Antibody Fv against SUMO: design notes

The target is a small ubiquitin-related modifier (SUMO) from Euteleostomi, a small protein that cells attach to other proteins to change their behaviour; the sequence may be one domain of it. The binder is an antibody Fv with a heavy chain (HC) and a light chain (LC). No binding was measured: the structures and the outcomes of the swaps are all computed, predicted by a model.

Target sequence: MSEEKPKEGVKTENDHINLKVAGQDGSVVQFKIKRHTPLSKLMKAYCERQGLSMRQIRFRFDGQPISETDTPAQLEMEDEDTIDVFQQQTGGVRGGQLPLGCSP

Starting design: VH: QVQLVQSGAEVKKPGASVKVSCKASGYTVTRYQINWVRQAPGQGLEWMGWITFSKGRKNYAQKVQGRVTMTADTSTSTAYMDLRSLRSDDTAVYYCARLSISGTPKVPRGMDVWGQGTTVTVSS VL: DIVMTQTPLSLSVTPGQPASISCKSSQSLTTSSGVDELYWYLQKPGQPPQLLIYEGSNRASGVPDRFSGSGSGTDFTLKISRVEAEDVGIYYCMQMVQRKRTFGQGTKVEIK

Folding the sequences together gives this model.
Amino acid sequence: MSEEKPKEGVKTENDHINLKVAGQDGSVVQFKIKRHTPLSKLMKAYCERQGLSMRQIRFRFDGQPISETDTPAQLEMEDEDTIDVFQQQTGGVRGGQLPLGCSP
Amino acid sequence: QVQLVQSGAEVKKPGASVKVSCKASGYTVTRYQINWVRQAPGQGLEWMGWITFSKGRKNYAQKVQGRVTMTADTSTSTAYMDLRSLRSDDTAVYYCARLSISGTPKVPRGMDVWGQGTTVTVSS
Amino acid sequence: DIVMTQTPLSLSVTPGQPASISCKSSQSLTTSSGVDELYWYLQKPGQPPQLLIYEGSNRASGVPDRFSGSGSGTDFTLKISRVEAEDVGIYYCMQMVQRKRTFGQGTKVEIK
């Protein structure tokens, strides 16, 4: 079941979980994802929603960086688990402002 | 103020087991892992595994897989490392150290607070 | 397991002189987001280890600015610009790019 993507026309309600993506500012964005879908899909969706590039965002679960090929099942994630995000700070430039990928 | 206090020294015979405790204070334990690291006399640091308080998720070093059990009790803010089937080469100082799961802006991401160490001697 | 190789294993330094320690890994320690998951620790005689550098180059709280970390990928360096007597001890690098951590062998720094 790790290859749910090739079966896009078939869904079961019981193989989805809700995950929270929590920022350092206390913000939380929720995602619904299949347990066998790579978390890279969630990470990309988060970056698009926030207007950030993947290089500007660090994703961690249980203190461990998330690999692009990791799935919720592989990391033993449960419903309502939290992924922590950290924006990369660039030293000194514009007082530690938003990463360059954030501005229109 | 933030500290990890470990249980006292242990002397054991080969084949026995040992359970080392690590009591945390001064911080919210559910936001951290506890890592266990040991150091044999005159040797370097050897990572043994980590556990989270919030969900009890854990990962063990291959060398001790099958002989170690790590547990964490959020209600007492105490983590435990139980090492079984002891051998003489398990003689070491055992450290616990915390690691932030969901770091804050000023918290370093490494093992920033360590316990004082627990000496375990395995001798026949 | 990722193998971490430190050189030199022992270093004797005249006070006030620089010191440099190399840490090489068998695999890249850089995450897909560009973060170096490489950490430096100092173990002073009779003490537990203490964190010096996190994520390749960031000094932990209270660490003097004479300590600096650099490098990326598989090659990392810890530099002490002017060694002081309090810097004596064993320095370890450690990776956290994987769920299983590994330490280097350690580099003993002494004052001559």

Numbering runs sequentially along each chain, not by an antibody scheme. In the starting model, the site centres on the target loop F61, D62, G63, Q64 and P65, with strand residues R58 and R60 beside it. It mixes charges: R58 and R60 are basic, D62, E68 and D81 acidic. HC lay mostly over D62 and D81, LC over Q64, P65 and the two arginines. Each step below was made on the reference, meaning the best design so far.

1. HC R109->A (CDR-H3) and LC E37->I (CDR-L1) were swapped together. Per the model, binding relative to the reference moved downward, so neither was kept. R109 had packed on target R60, despite the like charge, and its side chain had H-bonded to the backbone of G63. E37 had formed a salt bridge with R60 and packed on P65. The variant's pose was too uncertain to read new contacts, but neither A nor I can make those polar bonds through its side chain, which may explain the drop. The two effects cannot be separated.

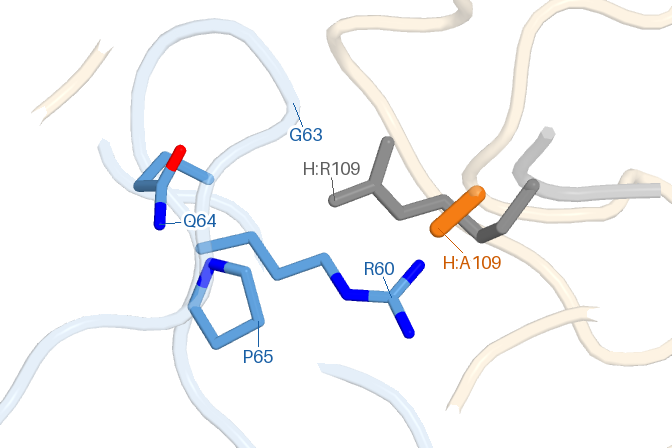
HC R109->A near target R60, G63, Q64 and P65, with the old side chain gray, the new one orange and the target blue. These views use one predicted model apiece and draw its polar contacts as dashes; a bond that most other predictions lack is treated as absent in the text.

2. LC T31->V (CDR-L1) and LC R99->S (CDR-L3) came next. Predicted binding strength for the pair seemed far lower than for the reference, which stayed as it was. T31 had packed on target P65, and R99 on Q64 and L75. No reliable pose came out for the variant. S is much smaller than R, so lost packing at 99 is a plausible cause, though T31->V may have contributed.

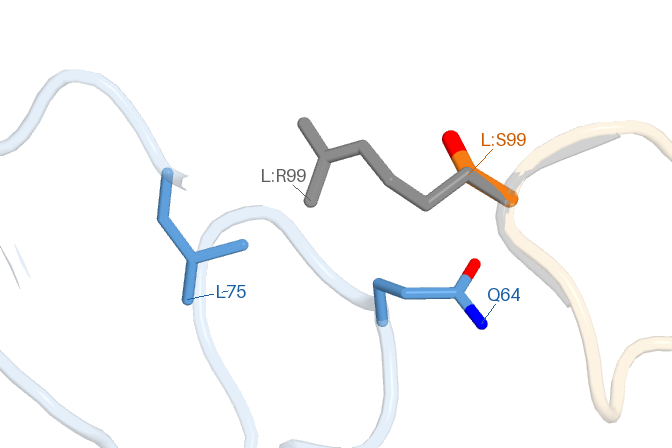
LC R99->S beside target Q64 and L75, with the variant laid onto the earlier design's pose.

3. HC L99->W (CDR-H3) was paired with LC R99->E (CDR-L3). For binding to the target, the pair was predicted to be very harmful, and the reference stood. HC L99 had made only slight contact with G63, while LC R99 had packed on Q64 and L75. The new contacts could not be placed with confidence. Reversing the charge at LC 99 may have hurt, but the bulkier W was not tested apart from it.

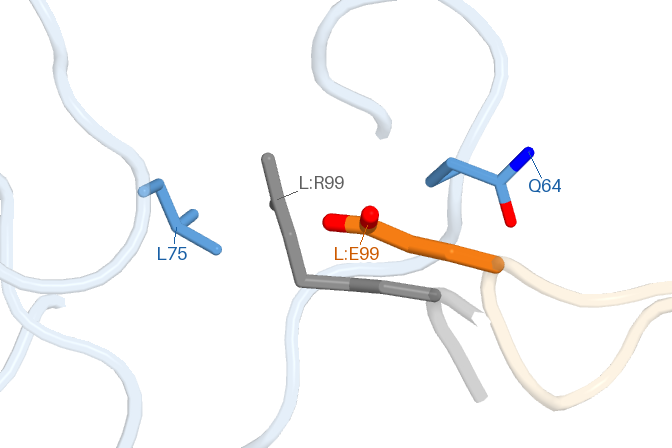
LC R99->E beside target Q64 and L75.

4. LC S33->R (CDR-L1) and LC R99->T (CDR-L3) were swapped together. Per the model, binding moved downward from the reference, and neither swap was carried forward. S33 had sat at the edge of a patch including target M54, R55, I57 and R58, touching it only lightly; R99 had packed on Q64 and L75. The modelled pose was again unsure. A new R near R55 and R58 would add like charge, one possible reason, but the loss of R99 is another candidate.

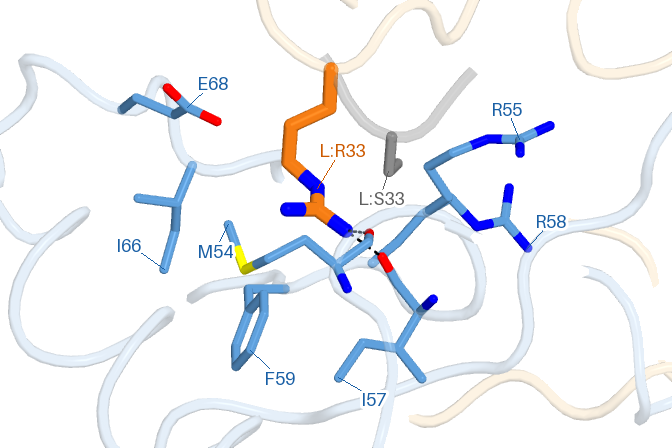
LC S33->R near target M54, R55, I57, R58, F59, I66 and E68.

5. HC G103->S (CDR-H3) was a single swap. Predicted binding strength seemed higher than for the reference, and the S103 design became the new reference. G103 had only grazed target Q24 and F86. The S103 side chain H-bonded to the backbone of A22 and G23 and to D84, its backbone H-bonded to D84 as well, and it packed on Q24, D84 and F86. HC T104 and K106 also came to pack on Q24. The gain probably reflects a small polar side chain that G lacks, set against a strand edge with polar groups to meet.

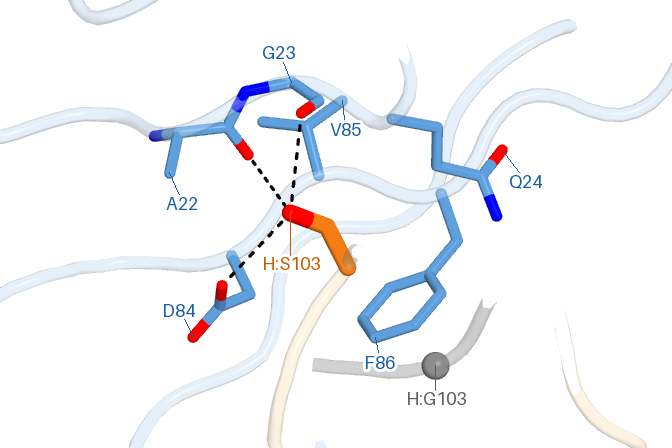
HC G103->S with target A22, G23, Q24, D84, V85 and F86, the old binder laid onto the new pose.

6. LC Q98->D (CDR-L3) was tried alone. For binding to the target it was predicted to be very harmful, so Q98 stayed. In the reference, the backbone of Q98 H-bonded to target Q64. With D98 the pose shifted, that residue had no lasting contact with the target, and HC K106 lost its packing on Q24. The new negative charge may have disturbed the loop that presents this backbone bond.

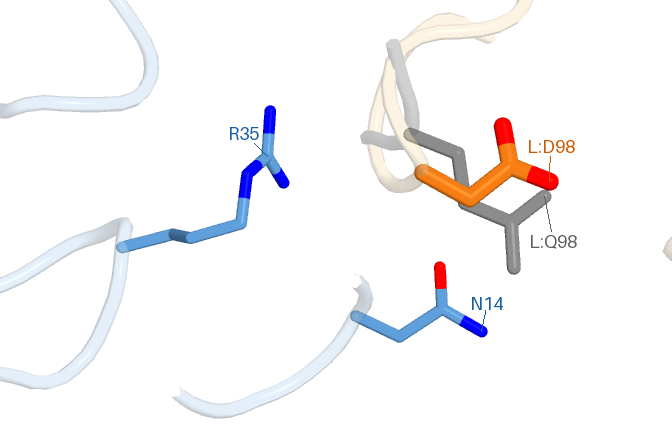
LC Q98->D near target N14 and R35, the old binder laid onto the new pose.

7. HC S103->R (CDR-H3) and LC S33->D (CDR-L1) were swapped together. Per the model, binding moved far downward, and the reference was unchanged. S103 had held the bonds to A22, G23 and D84 described in step 5; LC S33 had only brushed M54, R55, I57 and R58. The variant gave no trustworthy pose. R is far larger than S and may not fit where S103 sat, even with acidic D84 nearby, but the share owed to S33->D is unknown.

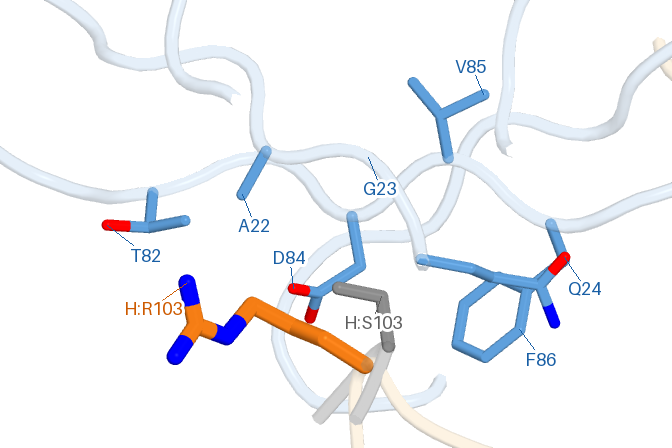
HC S103->R near target A22, G23, Q24, T82, D84, V85 and F86.

8. LC V35->A (CDR-L1) was a single swap. Predicted binding strength seemed higher than for the reference, and A35 was carried forward. V35 had packed on target R58, and A35 did the same. The listed contacts therefore do not explain the gain; they show only that the smaller side chain was enough to keep this one.

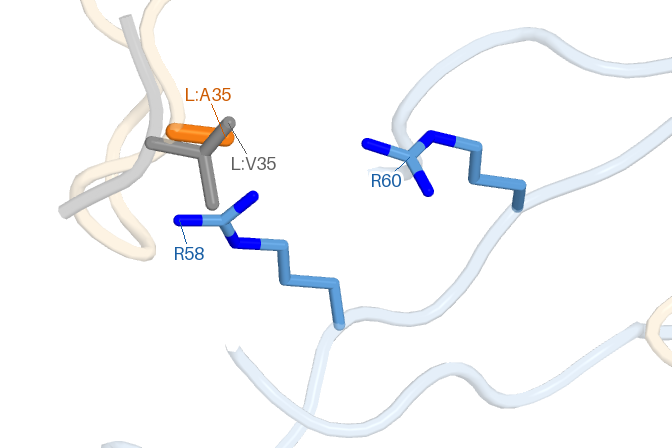
LC V35->A beside target R58 and R60.

9. HC Q33->R (CDR-H1) followed. For binding to the target it was predicted to be very harmful, and Q33 was kept. The Q33 side chain had H-bonded to the backbone of target D62. R33 instead packed on E76 and formed a salt bridge with it, while its side chain H-bonded to the backbone of L75, all in a different pose. The new charge may have favoured acidic E76 at the expense of the original arrangement, so a gained salt bridge did not mean better predicted binding.

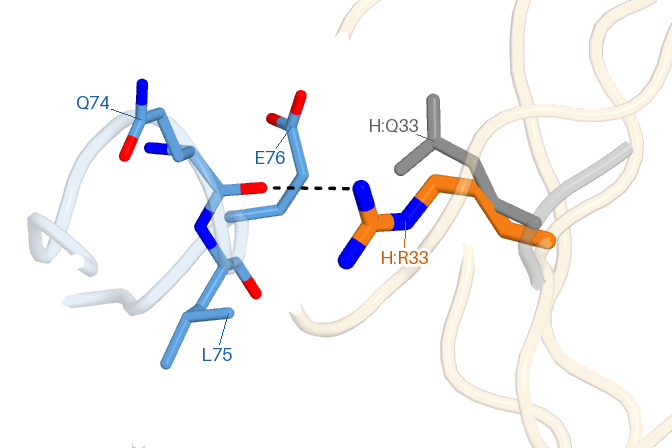
HC Q33->R near target Q74, L75 and E76, the old binder laid onto the new pose.

10. HC S100->N (CDR-H3) and LC Y54->V (framework) were swapped together. Per the model, binding moved upward, and both joined the reference. S100 had made no lasting contact with the target, and N100 only skimmed F86. Y54 had H-bonded to target Q89 through its side chain, a bond V cannot make, and V54 touched nothing steadily. The contacts do not account for the gain, and this step alone cannot say which swap brought it.

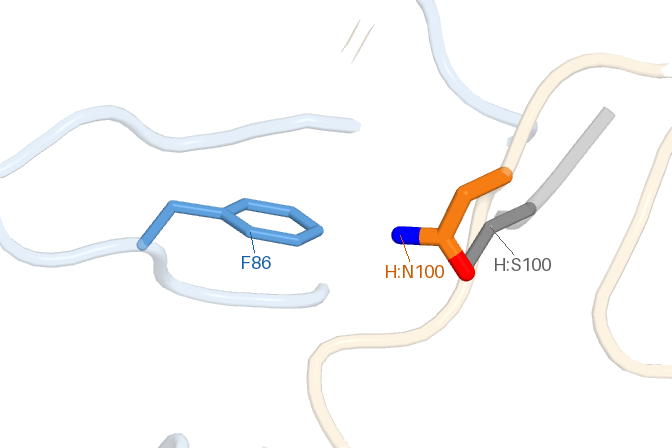
HC S100->N near target F86.

11. HC I101->L (CDR-H3) was paired with LC S32->D (CDR-L1). Predicted binding strength seemed far lower than for the reference, which stood. I101 had packed on target D62 and G63; L101 kept only D62. S32 had packed on E68, whereas D32 just grazed S67 and E68, perhaps because like charges repel. HC R31 gained a salt bridge with D84 and packing on T82, and the HC K55 side chain an H-bond to the backbone of D79. Against that, K55 lost its salt bridge with E78, HC T52 its packing on D62, and HC S103 its backbone H-bond to D84.

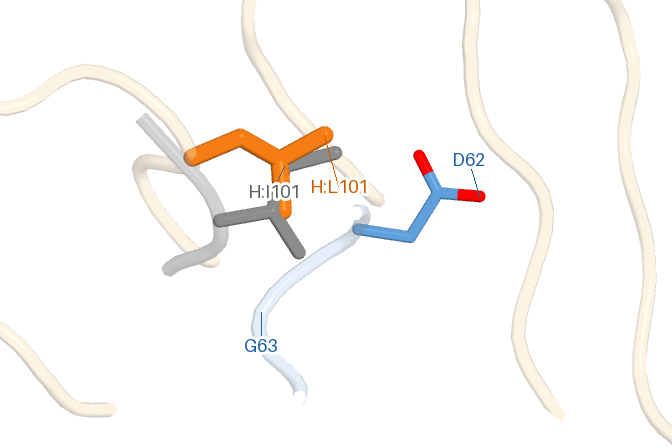
HC I101->L beside target D62 and G63.

12. LC T31->L (CDR-L1) and LC Q98->D (CDR-L3) were swapped together. For binding to the target, the pair was predicted to be very harmful, and neither was kept. L31 still packed on target P65, as T31 had. D98 lost the backbone H-bond to Q64 and had no steady contact. That loss matches step 6 and is the likelier cause, though T31->L was not tested alone.

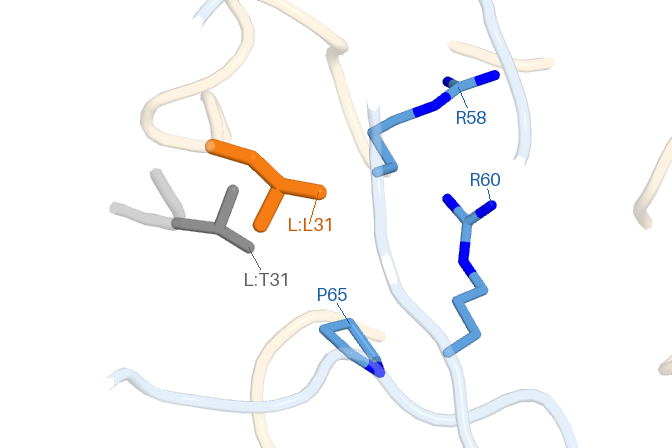
LC T31->L near target R58, R60 and P65.

13. LC Q98->D was then made alone on the current reference. Per the model, binding moved far downward, so Q98 remained. The backbone H-bond to target Q64 was lost, leaving D98 with only a slight touch there, and HC K55 lost its salt bridge with E78. As before, an acidic side chain probably does not suit this stretch of loop.

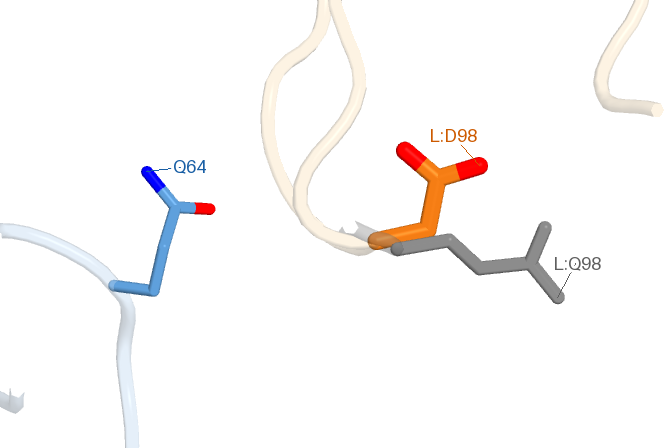
LC Q98->D beside target Q64.

14. HC I101->T (CDR-H3) was a single swap. Predicted binding strength seemed far lower than for the reference, and I101 stayed. T101 still packed on target D62 and G63, as I101 had. HC R31 gained a salt bridge with D84, while HC K106 lost its packing on Q24. These changes do not clearly explain so large a drop; T is more polar than I, which may matter.

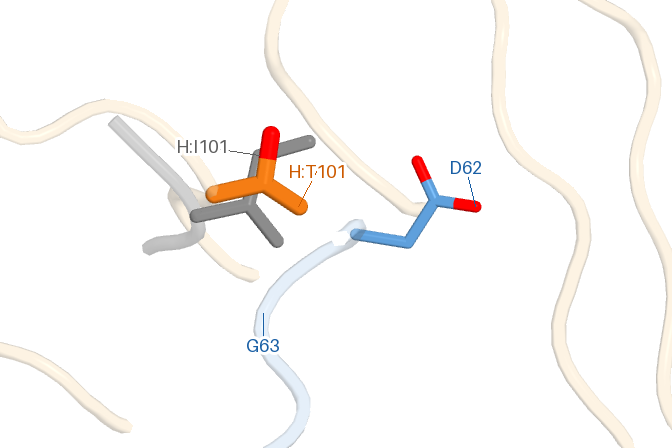
HC I101->T beside target D62 and G63.

15. LC M96->G (CDR-L3) came next. For binding to the target it was predicted to be very harmful, and M96 was kept. The backbone of M96 had H-bonded to target Q64, but G96 only grazed Q64 and P65. The backbone of LC R99 picked up an H-bond to Q64, while the side chain of LC R101 lost its own. G is more flexible than M, so the loop may hold its shape less well.

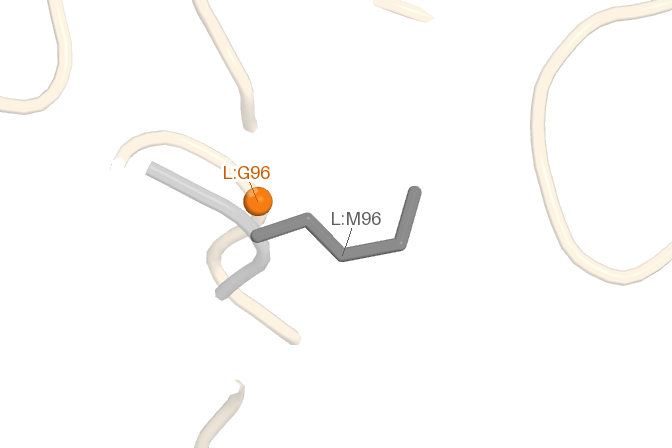
LC M96->G, with no target residue close enough to be drawn.

16. LC V54->Y (framework) put back the original residue. Per the model, binding moved downward, and V54 was retained. Neither V54 nor Y54 made steady contact with the target here, and the H-bond to Q89 seen before step 10 did not return. HC W50 lost its packing on D62. The contacts give no clear reason, but the result suggests that V54 contributed to the gain in step 10.

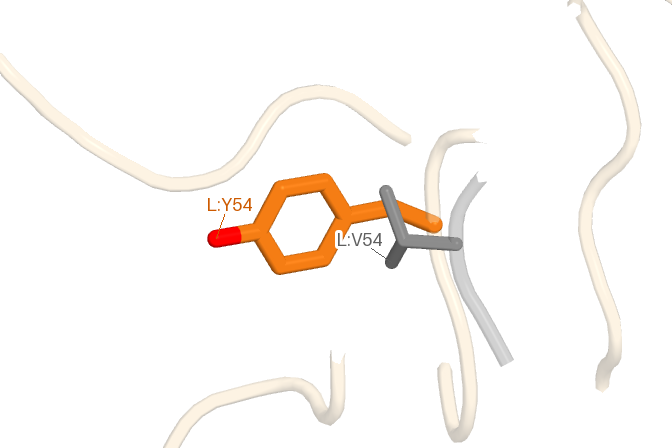
LC V54->Y, with no target residue close enough to be drawn.

The overall best was the reference from step 10, carrying HC G103->S, HC S100->N, LC V35->A and LC Y54->V. Its binding was predicted to be far stronger than the starting design's.

Final design: VH: QVQLVQSGAEVKKPGASVKVSCKASGYTVTRYQINWVRQAPGQGLEWMGWITFSKGRKNYAQKVQGRVTMTADTSTSTAYMDLRSLRSDDTAVYYCARLNISSTPKVPRGMDVWGQGTTVTVSS VL: DIVMTQTPLSLSVTPGQPASISCKSSQSLTTSSGADELYWYLQKPGQPPQLLIVEGSNRASGVPDRFSGSGSGTDFTLKISRVEAEDVGIYYCMQMVQRKRTFGQGTKVEIK

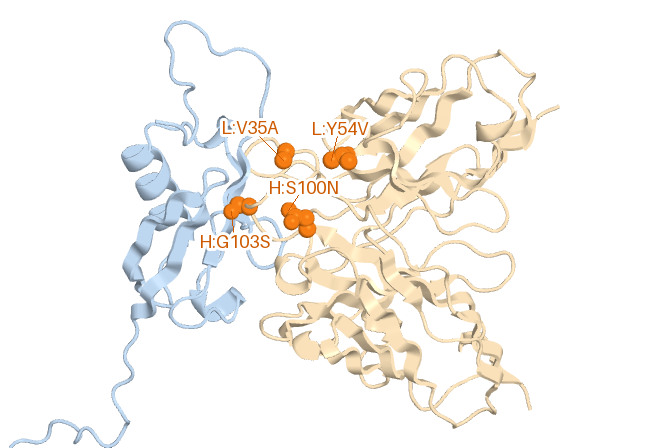
The whole final complex, target pale blue and binder pale orange, with side chains that differ from the start as orange spheres.

What this target wants from a binder

The predictions favored a binder that holds the D62 to P65 loop from both chains and also reaches the strand edge at A22, G23 and D84. At HC 103, a small polar side chain did best: S beat G alone, while R fared badly alongside another swap. HC 33 favored neutral Q, bonded to the backbone of D62, over R. HC 101 favored I; T failed alone and L failed in a pair, even though both still touched D62.

On LC, residues 96 and 98 present their backbone to Q64. The predictions favored M at 96 over flexible G, and Q at 98 over acidic D, which did badly every time. LC 35 favored small A over V, and framework LC 54 favored V over Y, both for reasons the contacts leave open. LC R99 is probably worth keeping, since S, E and T all came with losses, but always beside a second swap. The same doubt covers HC R109 and LC E37, which were changed only together.

HC K55 and R57 were never swapped, but their salt bridges with acidic D62, E78 and D81 suggest basic side chains suit that side. What to avoid, on these predictions, is a new charge at HC 33 or LC 98, and judging a swap by one gained salt bridge while the rest of the interface moves.